Nanobody design against an Edaphobacter STAS domain protein

The surface this nanobody covers on its target, a STAS domain-containing protein from Edaphobacter, combines a loop with accessible backbone groups and a hydrophobic patch on nearby helices. All structures and binding outcomes here are predictions from a modelled interface, not measurements.

Target sequence: MSFRIERLVSEENAIVFIVCGRLDSECLNTLKELIEAEDAKIVLDLSEVTLAGREAATSLAGGDFKGIELRNCPAFLRGWIDTEQERITP

Starting nanobody: QVQLVESGGGSVQAGGSLRLSCAASGSTSSILTAGWFRQAPGKEREGVAALNIPLGTTYYADSVKGRFTVSLDNAKNTVYLQMNSLKPEDTALYYCAAVEFVLLDPLDPRLYSYWGQGTQVTVSA

Backbone model:
């Protein structure tokens, strides 16, 4: 198993998905499906991500996950996402 | 598929310098992290230096920090390891490795997919 996604309901009634392990294309596709099934505000918690593929930066910066709050993004990935966000929204 | 070929190994006296090269070919644009690893006889393979390619961030084992420098020449698809102030303890078979992910722990050899055959570095007292 390359990844695990945990679902929690926050104090604000937002749905928090905690992503653990590999943030690869399969994980991103699974997240997309889980998010589409929810009728609530979504937060992605990236604190347990240990590696990420190329699509992670582009998808999280403004692709299929546009407008979704990212929480606790590790440094090794944060800068890449920020660079992609600046490229999309100059 | 990515192929990696190391060069630049050899014998040198303590205090000397060597520069290792790792030429990459194939689907090299897919590579996001490159690293240098080493293995001495009877010991486990250990991370020496690594480079997060999208961000340009470098990582070093404590034992080599300040003495070794990893760098990338994108035009040549080549990763370098400049080794200065070499010690007998640096004697090992040095491997270049690469992977299609950015990593939380880029000095962990278990996370790498592509490996070269290795180049020997021998440092005499």
């Amino acid at each position: 198993m390359s990844f695990r996604i945990e679902r929690l309901v926050s104090e604000e009634n937002a749905i928090v998905f905690i992503v653990c392990g590999r943030l690869d294309s399969e994980c991103l596709n699974t997240l997309k499906e889980l998010i589409e099934a929810e009728d609530a505000k979504i937060v992605l918690d990236l604190s347990e991500v240990t590696l990420a593929g190329r699509e992670a930066a582009t998808s999280l910066a403004g692709g299929d996950f546009k407008g979704i709050e990212l929480r606790n993004c590790p440094a090794f990935l944060r800068g890449w996402i920020d660079t992609e966000q600046e490229r999309i929204t100059p | 598929q990515v192929q990696l070929v190391e060069s630049g190994g050899g014998s040198v006296q303590a205090g000397g310098s060597l520069r290792l090269s790792c030429a990459a070919s194939g689907s090299t644009s897919s590579i996001l992290t490159a690293g240098w690893f080493r293995q001495a006889p009877g010991k486990e393979r250990e991370g020496v230096a690594a480079l997060n390619i999208p961000l340009g961030t470098t990582y070093y084992a404590d034992s080599v920090k300040g003495r070794f420098t990893v760098s990338l020449d994108n035009a040549k698809n080549t990763v370098y390891l400049q080794m200065n102030s070499l010690k007998p303890e640096d004697t090992a078979l040095y491997y270049c490795a690469a992977v299609e992910f950015v990593l939380l722990d880029p000095l962990d050899p278990r996370l790498y997919s592509y490996w070269g055959q290795g180049t020997q570095v021998t440092v005499s007292a």

Numbering runs sequentially along each chain rather than following an antibody scheme. At the start, the binder's CDR3 makes most of the contact. Its F101 lies against target R22, L51, A52 and G53. Binder V102 and L104 form backbone hydrogen bonds with target A52 and T50, respectively, and both meet target F76. Between them, L103 rests on target L51. From CDR1 and CDR2, L32, P54 and L55 gather around target W80, while S29 and L32 reach target R54.

Each variant makes one or two swaps in the binder and is compared with the baseline, the best design up to that point.

The first variant combines L103A and S113D, and the prediction, in a word, is better. In CDR3, S113 has no lasting target contact, whereas D113 forms a salt bridge with target R22. A103 gives up leucine's packing and only grazes target T50, L51 and F76. Binder F101 now reaches target D24 and binder L111 reaches target L51, while L55 loses target G79 and V102 loses its packing against target A52. Either the charge pair or a reseated loop could explain the gain. Both swaps enter the baseline.

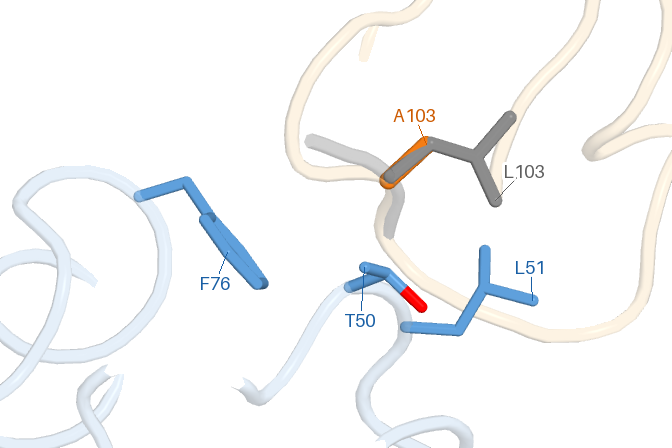
L103A beside target T50, L51 and F76, with the old side chain in gray, the new one in orange and target residues in blue. Here and below, any dashes link polar atoms that lie close in one sampled model; the text counts only contacts that most of the models share.

F101L with V102F is evaluated for predicted binding, and the call is strongly unfavorable. L101 keeps target R22, L51 and A52 but falls short of D24 and G53. F102 retains valine's backbone bond and aromatic neighbors, and binder L104 picks up target V49 and P74. Losing the broad ring at 101 may matter, as may crowding at 102. Neither swap is kept.

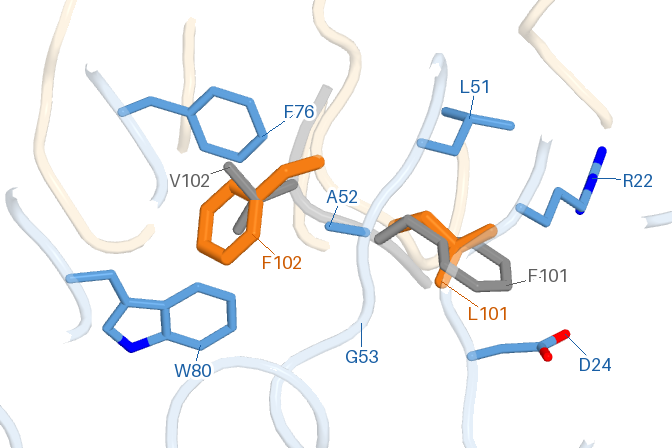
F101L and V102F with target R22, D24, L51, A52, G53, F76 and W80.

Relative to the baseline, F101L with V102I greatly weakens the predicted association. The binder cannot be placed reliably, so there are no new contacts to compare with those of F101 and V102. Isoleucine is a much milder change from valine than phenylalanine is, which casts suspicion on the shared F101L without isolating it. The baseline stands.

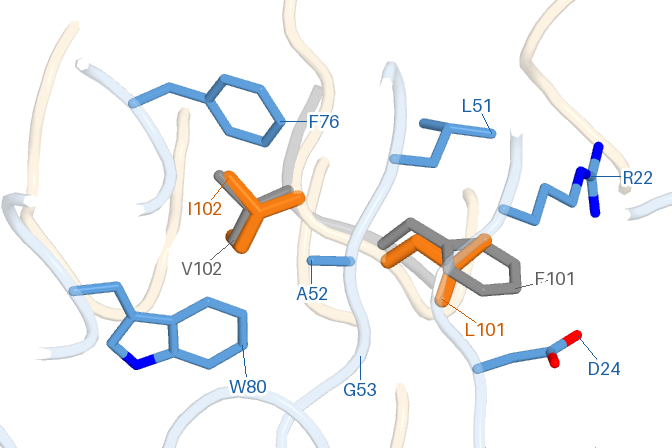
F101L and V102I with target R22, D24, L51, A52, G53, F76 and W80.

The P54E variant is predicted to bind more tightly than the baseline. Proline at this CDR2 position rests against target W80. Glutamate keeps that contact and adds a salt bridge to target R54. Its methylene groups can lie against a ring while its carboxylate pairs with the arginine, a likely reason for the gain. P54E is carried forward.

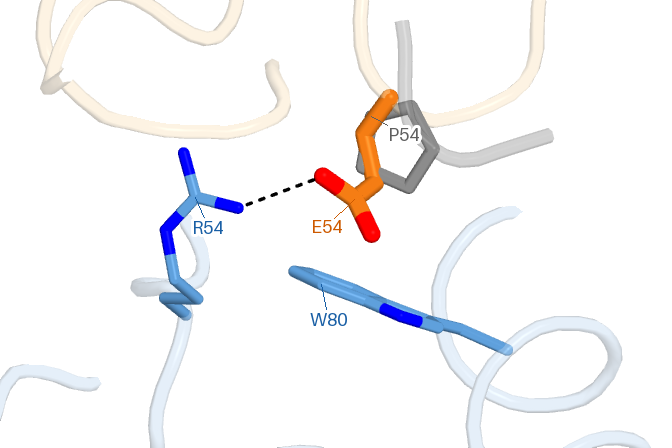
Binder swap P54E beside target R54 and W80.

In the variant with A103V and L104Y, the modelled interaction is greatly weakened. V103 settles against target L51 where alanine only brushes it, and Y104 keeps leucine's backbone bond and its contacts with target T50 and F76. The contacts do not explain the drop, although added bulk in this stretch of CDR3 is a possibility. Both swaps are dropped.

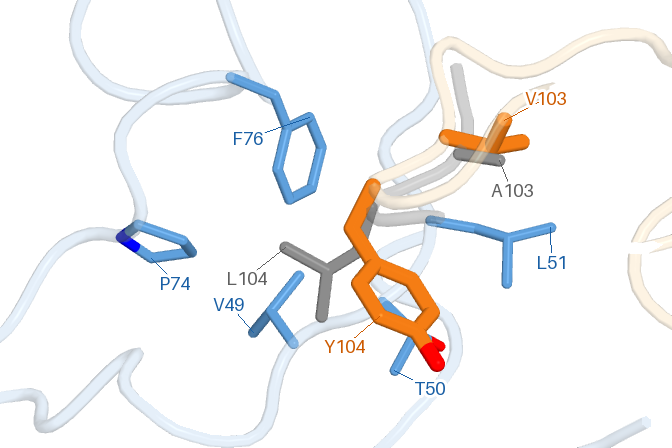
L104Y and A103V with target V49, T50, L51, P74 and F76.

For S29E with L111V, the one-word prediction is neutral. In CDR1, S29 by now only skims target R54, and E29 finds no stable partner despite its complementary charge. In CDR3, V111 touches target L51 as leucine does, and binder A103 also closes onto L51. A smaller hydrophobic residue seems adequate at 111, but the baseline is unchanged.

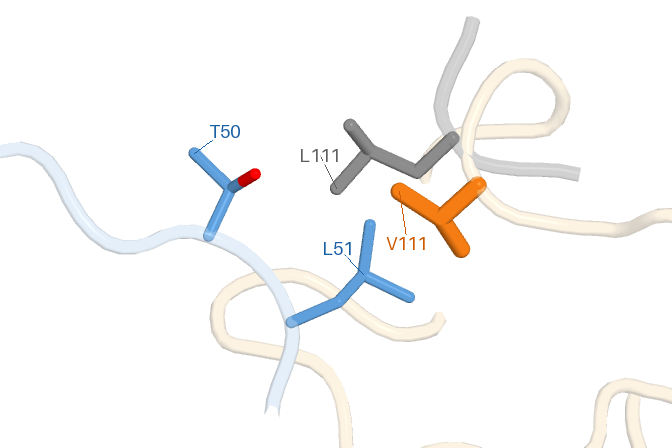
L111V beside target T50 and L51.

T57I with L104R is assessed next, and the computed effect on binding is favorable. R104 preserves the backbone bond to target T50 and the packing against T50 and F76. It also reaches target P74 and hydrogen bonds to the backbone of target S47 and V49. Arginine suits such a site because its long stem can pack while its tip donates hydrogen bonds to carbonyls. Position 57 in CDR2 makes no sustained contact before or after, so L104R is the likelier contributor, though it is not tested alone. Both swaps join the baseline.

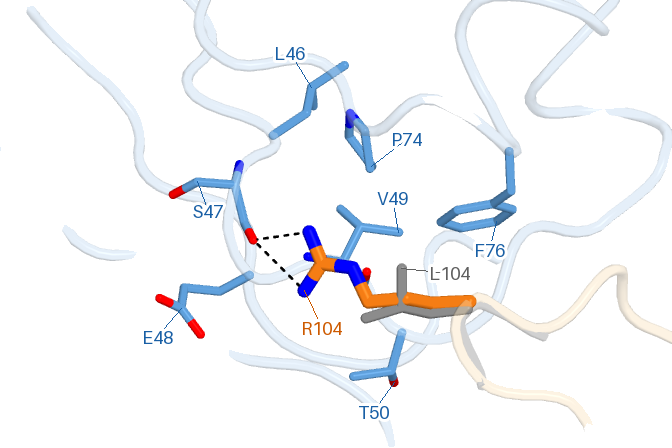
L104R with target L46, S47, E48, V49, T50, P74 and F76.

Compared with the baseline, V102F with A103Y sharply weakens the predicted association. No dependable binding arrangement emerges. The baseline holds compact V102 against target F76 and W80, with A103 just brushing the surface. Aromatic replacements may be too large for a segment lying so close to the target backbone. The pair is discarded.

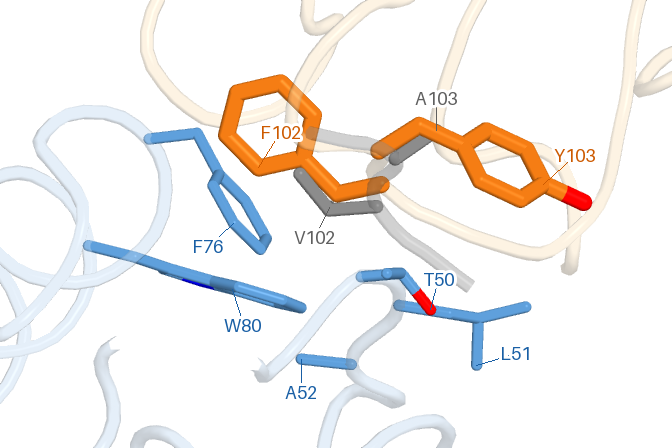
V102F and A103Y with target T50, L51, A52, F76 and W80.

The variant with V102S and A103W is expected to bind far less tightly than the baseline. Its placement is also too uncertain for contacts to be read. Serine offers less hydrophobic surface to target F76 and W80, and tryptophan again puts a large ring at 103. Either could be responsible, and neither is kept.

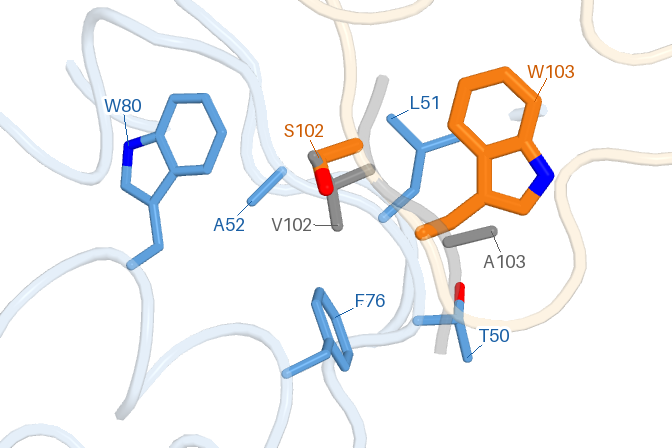
V102S and A103W with target T50, L51, A52, F76 and W80.

With E54P and R104I, the computed interaction is weakened. Proline still meets target W80 but gives up the salt bridge to target R54. It also removes a negative charge near target E84, yet the variant still loses ground. I104 holds on to target T50 and F76 while losing P74 and the hydrogen bonds to S47 and V49. Packing alone appears not to replace these polar contacts, and the baseline stays.

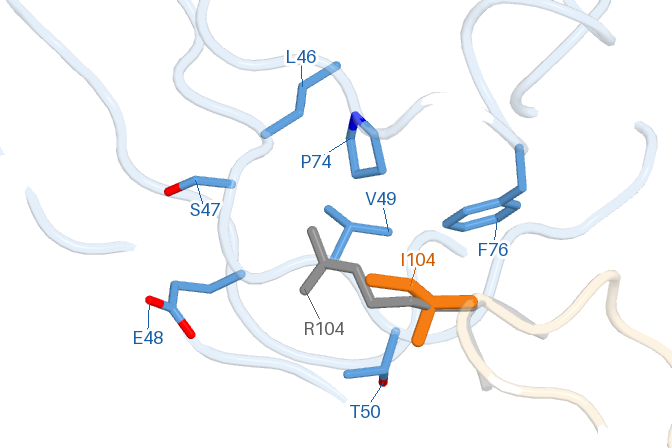
R104I with target L46, S47, E48, V49, T50, P74 and F76.

Summed up briefly, the prediction for E54V with V102F is far worse. V54 only grazes target R54, losing both the salt bridge and the contact with target W80. F102 has the same partners as valine, so any cost of the ring is not evident from its contacts. Every variant containing V102F fares very badly, but always alongside another swap. This pair is also rejected.

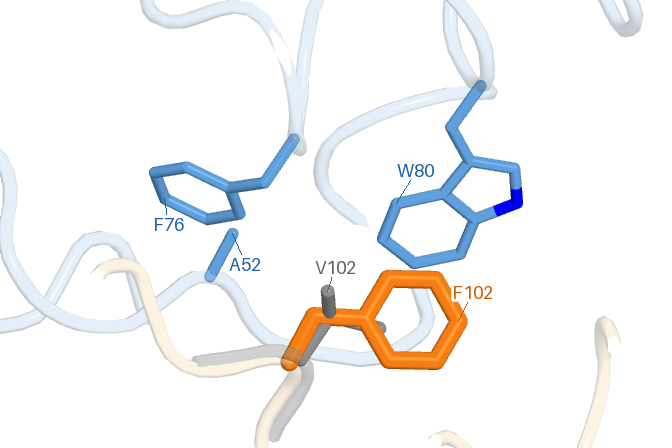
V102F beside target A52, F76 and W80.

F101V is evaluated alone, and the predicted effect on binding is strongly unfavorable. Valine still meets target L51, A52 and G53 but no longer reaches R22 or D24. The salt bridge from binder D113 to target R22 disappears, as does R104's contact with target P74. New contacts from binder L55 to target G79 and from A103 to target L51 do not compensate. This isolates the importance of F101, whose ring may both cover the surface and position R22 for its salt bridge. Phenylalanine stays.

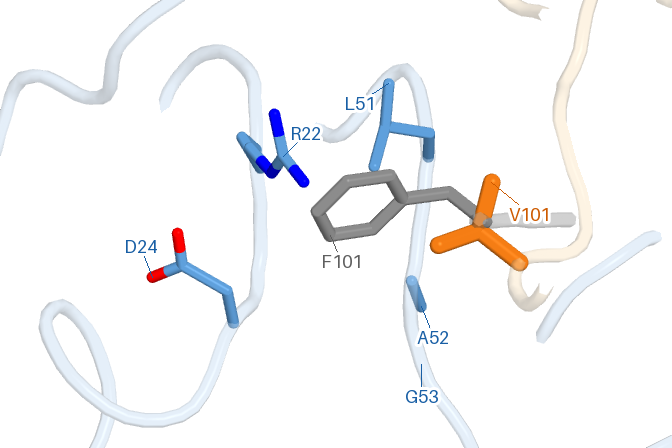
F101V with target R22, D24, L51, A52 and G53.

Against the baseline, V102I with R104G weakens the modelled association. I102 reproduces valine's contacts. G104 keeps only the backbone bond to target T50, losing all of arginine's packing and its other hydrogen bonds. The missing side chain, perhaps together with glycine's flexibility, is the more apparent explanation. Neither swap is adopted.

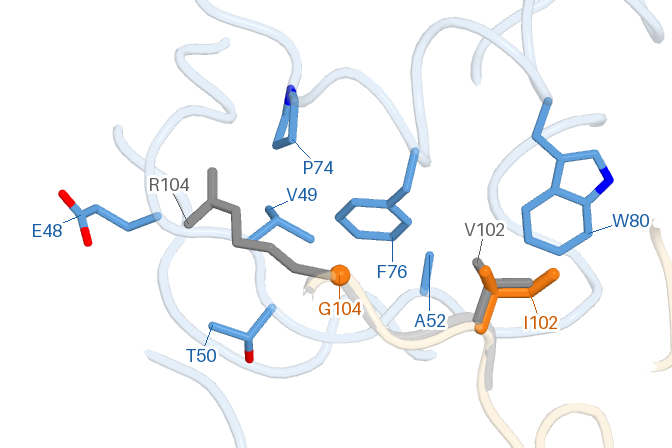
V102I and R104G with target E48, V49, T50, A52, P74, F76 and W80.

The variant with E54P and A103L, both starting residues, is predicted to bind less tightly than the baseline. The salt bridge to target R54 goes. L103 regains target L51, and binder L55 and V102 recover their packing with target G79 and A52. However, binder F101, R104 and L111 lose target D24, P74 and L51, respectively. This largely reverses the shifts in the first variant, suggesting that the size of residue 103 affects how CDR3 sits. The baseline is retained.

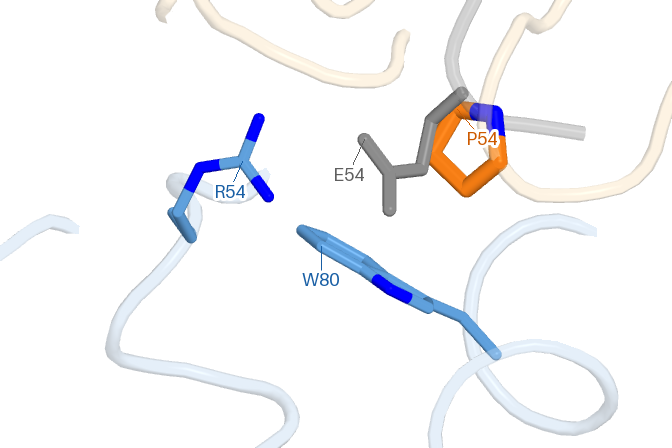
Binder swap E54P beside target R54 and W80.

In the variant with A103Y and L111M, the predicted interaction is much weaker. Both original residues lie by target L51, but the new complex is too uncertain to show where their replacements go. An aromatic at 103 again accompanies a large loss, this time with V102 intact. That supports the idea of crowding, although methionine may contribute. Both swaps are set aside.

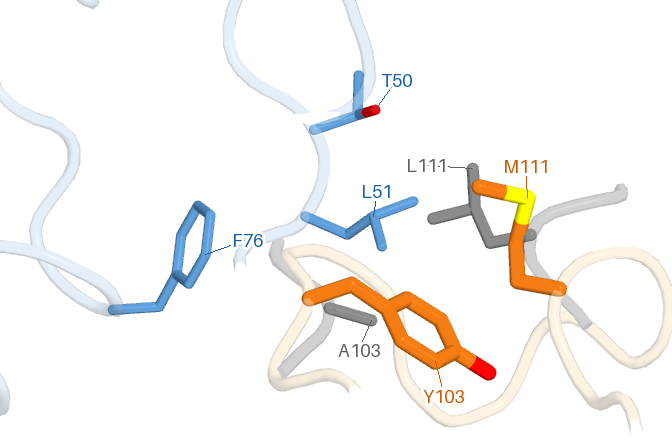
A103Y and L111M with target T50, L51 and F76.

In a word, S29Q is predicted to be neutral. Glutamine, like serine, makes only glancing contact with target R54. Together with the earlier glutamate variant, this suggests that the side chain at this edge of CDR1 contributes little. The baseline keeps serine.

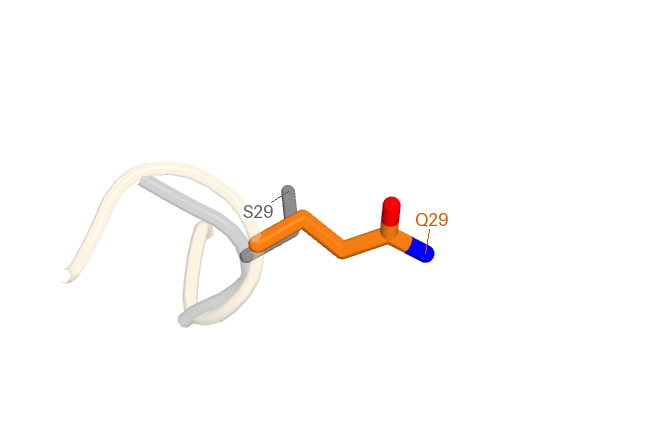
S29Q, with no target residue close enough to be drawn.

For E54I with V102E, the call on predicted binding is unfavorable. I54 keeps target W80 but cannot form the salt bridge to target R54. E102 maintains the backbone bond to target A52 and contact with F76 and W80, though it brings a charge to a hydrophobic patch. Either swap could carry a cost, and neither is retained. The loss is smaller than with E54V and V102F, so charge at 102 is not clearly worse than bulk.

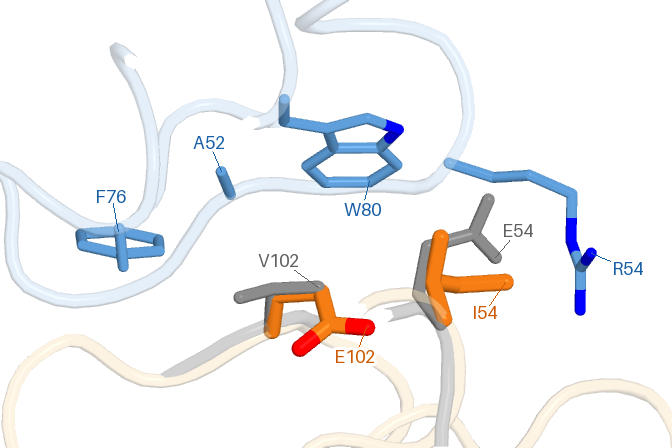
V102E and E54I with target A52, R54, F76 and W80.

Relative to the baseline, F101W with L111P greatly weakens the computed association. W101 touches the same target residues as phenylalanine, and P111 still meets target L51. The losses lie elsewhere: binder D113's salt bridge to target R22, R104's contact with target P74, and L32's with target R54. The larger ring or proline's constrained backbone may shift the loop and its neighbors. The baseline remains in place.

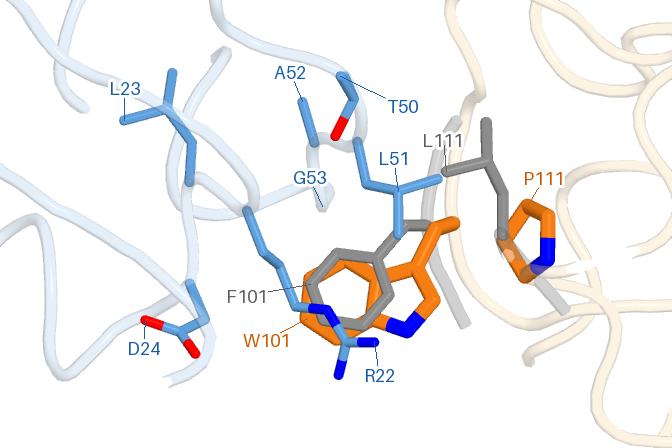
F101W and L111P with target R22, L23, D24, T50, L51, A52 and G53.

The best design overall carries P54E, T57I, L103A, L104R and S113D. It is predicted to bind far better than the starting nanobody, and its interface is modelled with confidence.

Final nanobody: QVQLVESGGGSVQAGGSLRLSCAASGSTSSILTAGWFRQAPGKEREGVAALNIELGITYYADSVKGRFTVSLDNAKNTVYLQMNSLKPEDTALYYCAAVEFVARDPLDPRLYDYWGQGTQVTVSA

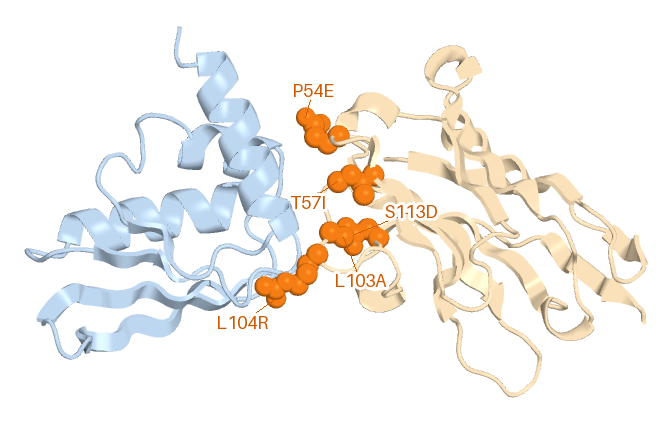
The whole final complex, with the target in pale blue, the binder in pale orange and the side chains that differ from the start as orange spheres.

The predictions favor a binder whose CDR3 pairs with the backbone of target T50 and A52. Along that stretch, they prefer phenylalanine at 101, compact hydrophobic valine at 102 against target F76 and W80, and small alanine at 103. At 104 they favor arginine, which both packs and reaches the backbone of target S47 and V49. Around this core, acidic residues at binder 54 and 113 pair with target R54 and R22, while hydrophobic L32 and L55 cover target W80 and L111 covers target L51. The support for F101 and E54 comes from single swaps, while the other preferences rest on paired swaps or contacts alone.

Binder position 29 appears tolerant, and 57 has no evident role at the interface. The changes the predictions argue against are smaller or larger replacements for F101, aromatic or polar residues at 102, bulk at 103, and any swap that gives up the salt bridges or R104's hydrogen bonds.